Client: The target is a thioesterase from Cytophagales: MDRYYCSFEVRWSDLDANRHLANASYMNYGSHTRIKFLSEYGFPQSKFQEYQIGPVVFNEGFHFFREMMPNEQVYITLELKGASENYMFFHFHHNFYKQDGSHAAFAELYGGWMNLKQRRLTIPPEELVQTLAQMPRTPDFKTLTKDDLKKVRMQPQTELFVP

The starting minibinder is: GIKTYKLRDSNGFEFLLVVERDEDDNVKTVSFYFIDPDDGDLYLQVRYVADAEYSDDPDSVLRILANIEKWYLDNYEVIEQ

Consultant: All structures and binding changes here are computed predictions, with no measurement to confirm them.

Client: What do the binder mutations L44I and Y48F do in the first step?

Consultant: Predicted affinity decreases sharply, so the starting design remains the baseline. Binder L44 only grazes the target, whereas Y48 hydrogen-bonds to target N23 and rests against F62 and F64. Losing the tyrosine hydroxyl may be the cost, but two residues change and the mutant has no reliable pose to inspect.

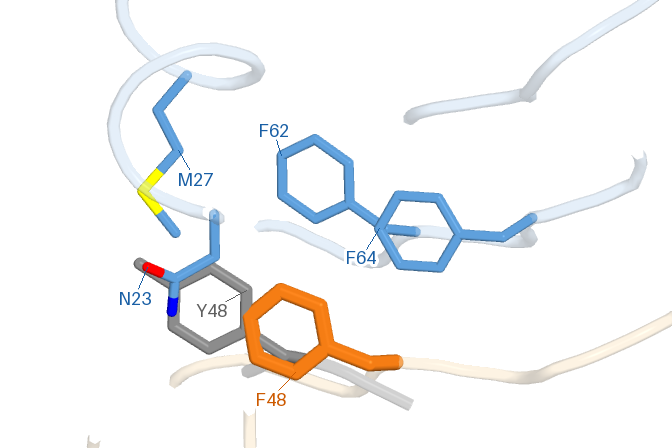
Binder Y48F near target N23, M27, F62 and F64, with the old side chain gray, the new one orange and target residues blue. Throughout, dashed lines are the polar contacts of just the one model drawn; only those that persist from model to model count as bonds in the text.

Client: What about I68Q?

Consultant: It gives a far poorer predicted binder and is dropped. I68, on the binder's helix, lies against target N23 and F64. The mutant cannot be placed with confidence, but polar glutamine plausibly suits that aromatic ring less well than isoleucine does.

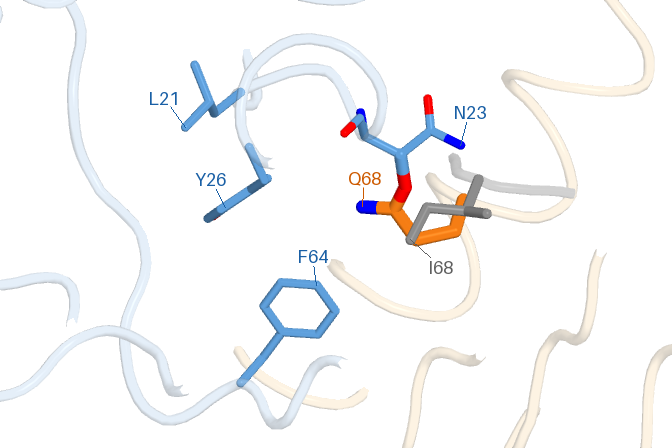
Binder I68Q with target L21, N23, Y26 and F64.

Client: And Q45R?

Consultant: This is expected to help, and it joins the baseline. The position lies on the binder's fourth strand, which pairs with a target strand, and either residue makes a backbone hydrogen bond with target E60. The contacts therefore don't explain the gain, though a positive charge may be welcome near that acidic residue.

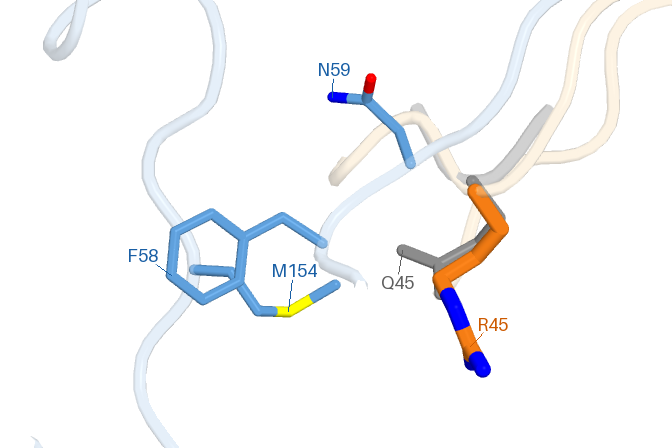
Binder Q45R, with the old binder overlaid on the new pose, near target F58, N59 and M154.

Client: How do Y43F and D51E fare together?

Consultant: Predicted affinity increases, and both are carried forward. In the binder's loop, E51 keeps aspartate's hydrogen bond to target H63 and now also packs against it, perhaps thanks to its longer reach. On the strand, binder position 43 trades contact with target M154 for a light brush with R153. Elsewhere, binder D56 gains a salt bridge to target R66, while binder Y54 and N67 lose hydrogen bonds to target R66 and H20, respectively. Neither mutation can take sole credit.

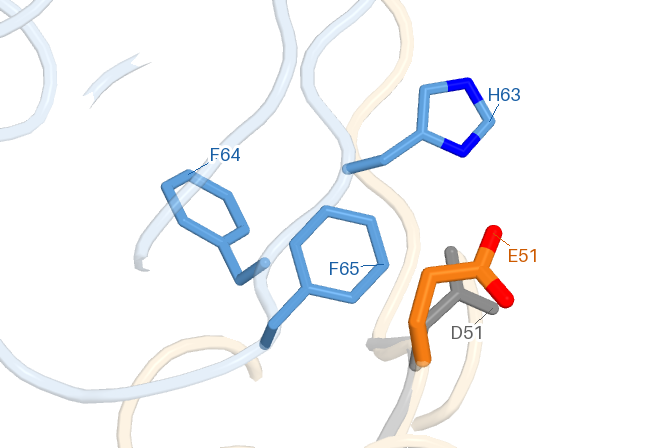
Binder D51E beside target H63, F64 and F65.

Client: What happens with R45M and E51A?

Consultant: The predicted effect is strongly negative, so the baseline stands. Binder M45 retains the backbone bond to target E60 but carries no charge. Binder A51 still touches target F65, yet loses both the hydrogen bond and the packing with H63. Either change could be responsible.

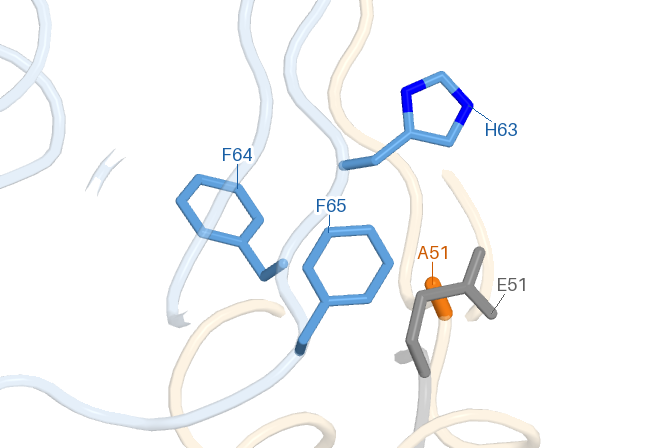
Binder E51A beside target H63, F64 and F65.

Client: And D41A with E51L?

Consultant: That pair is expected to hurt badly and is not kept. Binder position 41 loses a marginal contact with target R153. Binder L51 still packs against target H63 and F65, but its side chain cannot hydrogen-bond, which suggests that bulk alone is insufficient there. The accompanying mutation and some rearranged hydrogen bonds elsewhere leave that uncertain.

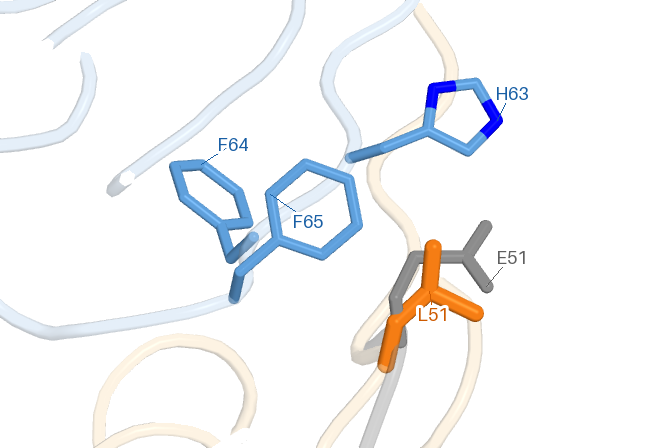
Binder E51L beside target H63, F64 and F65.

Client: What comes of L42V and Y54K?

Consultant: They make a better predicted binder, which becomes the baseline. Binder Y54 only skims target F65 going into this step, whereas K54 settles against it, plausibly using lysine's long hydrocarbon stem. On the strand, binder V42 gives up leucine's faint contact with target R153. The loop packing is a tempting explanation, but neither mutation is tested alone.

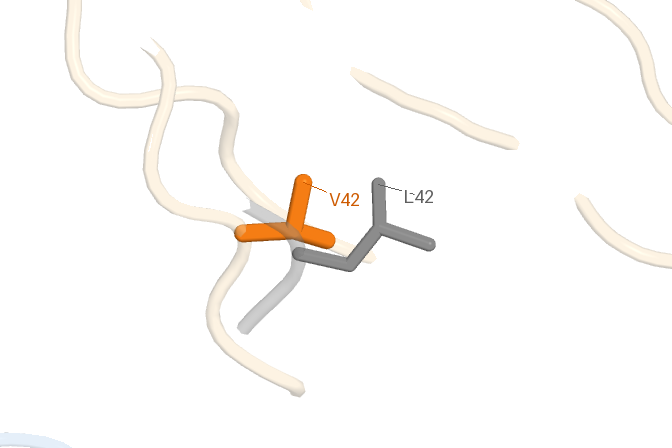
Binder L42V, with no target residue close enough to draw.

Client: How about R45K and N67D?

Consultant: Predicted affinity is essentially unchanged, and so neither is adopted. Binder K45 preserves the positive charge and the backbone bond to target E60. On the helix, binder D67 keeps a hydrogen bond to target N18 and adds one to H20, but brings negative charge close to target D16. Those effects may offset each other.

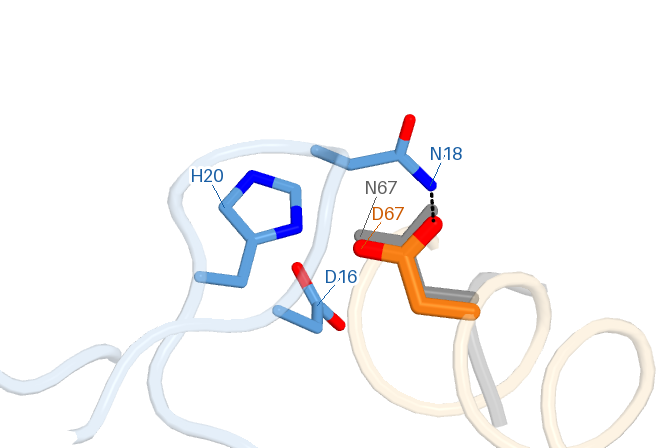
Binder N67D among target D16, N18 and H20.

Client: What does F43M do?

Consultant: The predicted effect is neutral, and F43 stays. In the current baseline it leans on target M154, while methionine leans on target R153, which also gains a salt bridge from binder D41. This part of the interface seems to accept either arrangement.

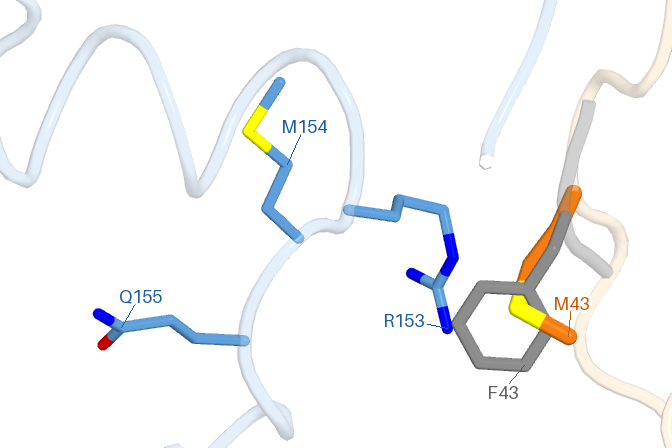
Binder F43M near target R153, M154 and Q155.

Client: And K54R?

Consultant: It is expected neither to help nor to hurt, so the baseline keeps K54. Both residues rest against target F65, consistent with two long, positively charged side chains doing the same job.

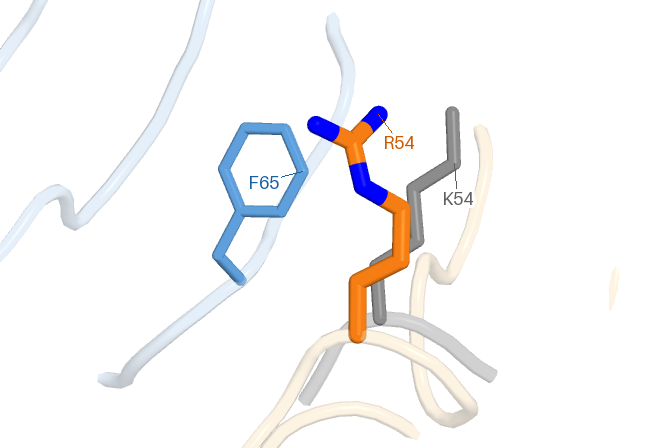
Binder K54R next to target F65.

Client: What is the result of F43V with E51K?

Consultant: The pair is predicted to diminish binding and is set aside. Binder position 43 shifts from target M154 to R153, as it does with the tolerated methionine. Binder K51 still contacts target H63 and F65, but loses the H63 hydrogen bond and the packing on F64. That points toward position 51, although the smaller valine may contribute.

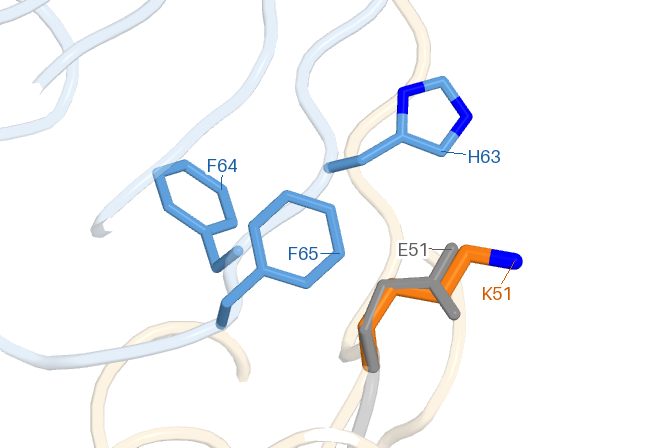
Binder E51K beside target H63, F64 and F65.

Client: How does the step with F13L and Y48R turn out?

Consultant: Predicted affinity decreases greatly, and both are discarded. Binder position 13, on the second strand, has no lasting target contact either way. Binder R48 still hydrogen-bonds to target N23 and touches F62 and F64, but no longer packs against N23 or M27. Binder I68 also loses contact with target N23. A flexible, charged side chain is probably a poor substitute for an aromatic ring on this largely nonpolar patch.

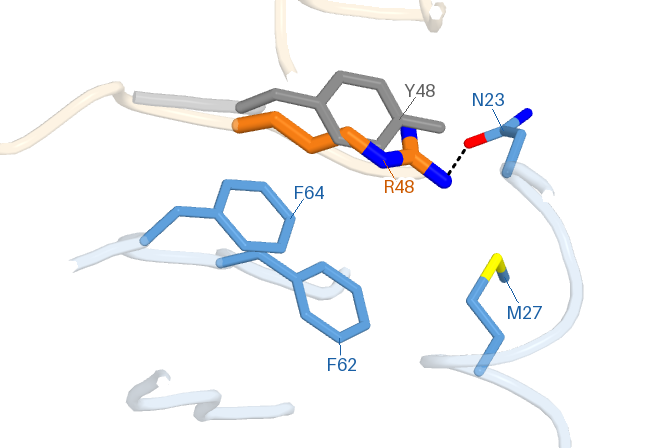
Binder Y48R among target N23, M27, F62 and F64.

Client: What about V46A with E51L?

Consultant: This is a much poorer predicted binder, so the baseline holds. No dependable pose emerges. Binder V46 normally nestles against target M27, E60 and F62, where alanine would fill less space, and L51 cannot supply glutamate's hydrogen bond to target H63. Since E51L also appears in an earlier large drop, the cost of V46A itself is unclear.

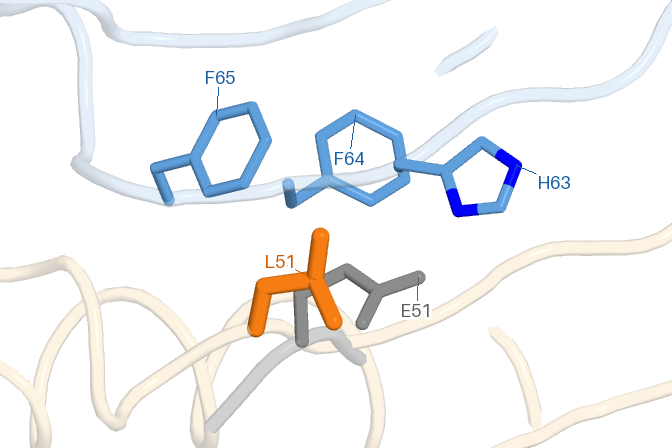
Binder E51L with target H63, F64 and F65.

Client: And F13L with R45K?

Consultant: Predicted binding stays about level, and the baseline is retained. Binder L13 makes no persistent target contact, and K45 keeps the backbone bond to target E60. Lysine again seems able to replace arginine, and the tolerance of F13L here implicates Y48R in the earlier loss.

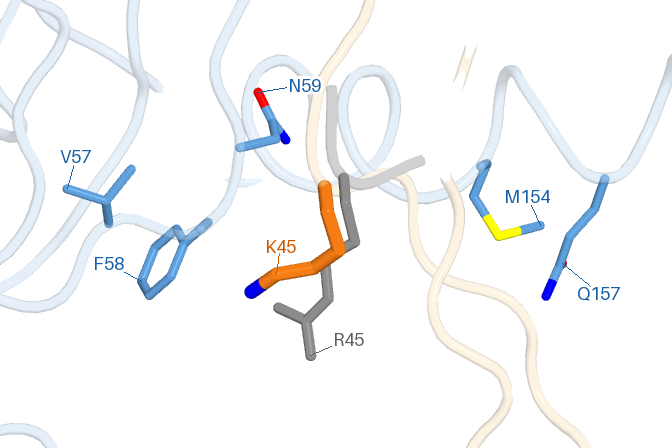
Binder R45K near target V57, F58, N59, M154 and Q157.

Client: What do L44I and R45E do?

Consultant: They are predicted to diminish binding severely, and neither is kept. Binder I44 packs against target N59, and E45 retains the backbone bond to target E60, while binder E51 loses its packing on target F64. Reversing the charge near target E60 could be unfavorable, which fits the other variants at binder position 45. However, both steps containing L44I show large drops, so it may share the blame.

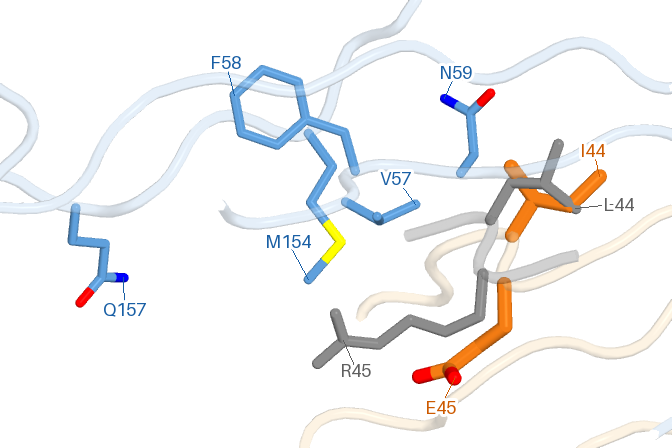
Binder R45E and L44I near target V57, F58, N59, M154 and Q157.

Client: Which design comes out best overall?

Consultant: The baseline carrying L42V, Y43F, Q45R, D51E and Y54K. It is a far better predicted binder than the start, and its interface is modelled with confidence.

Its sequence is: GIKTYKLRDSNGFEFLLVVERDEDDNVKTVSFYFIDPDDGDVFLRVRYVAEAEKSDDPDSVLRILANIEKWYLDNYEVIEQ

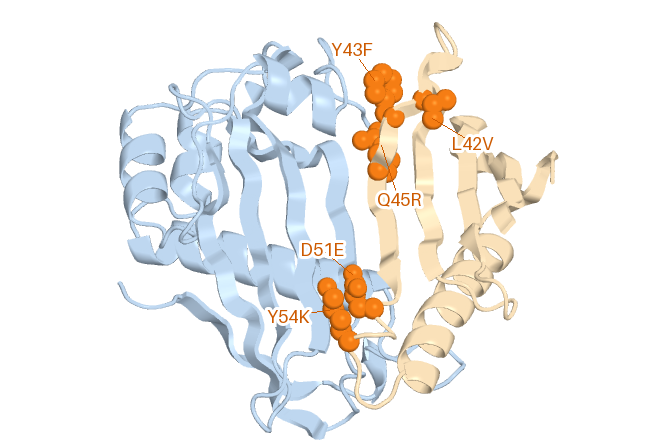
The final complex, with the target pale blue, the binder pale orange and side chains that differ from the start as orange spheres.

Client: So what does this target want from a binder?

Consultant: The predictions favor a binder strand whose positions 45, 47 and 49, continued by loop position 51, pair with the backbone of target E60, F62 and F64. They favor covering the target patch of N23, M27, F62 and F64 with nonpolar side chains at binder positions 46 and 68, plus a tyrosine at 48 that offers both a ring and a hydrogen bond.

Around that core, they favor a positive residue at binder position 45, glutamate at 51 to hydrogen-bond with target H63, and lysine or arginine at 54 against target F65. Binder positions 13, 43 and 67 appear to allow some variation.

The predictions disfavor glutamine at binder position 68. With less certainty, because those mutations come in pairs, they also argue against replacing Y48, shrinking V46, introducing L44I, removing the positive charge at 45 or giving up the side-chain hydrogen bond at 51.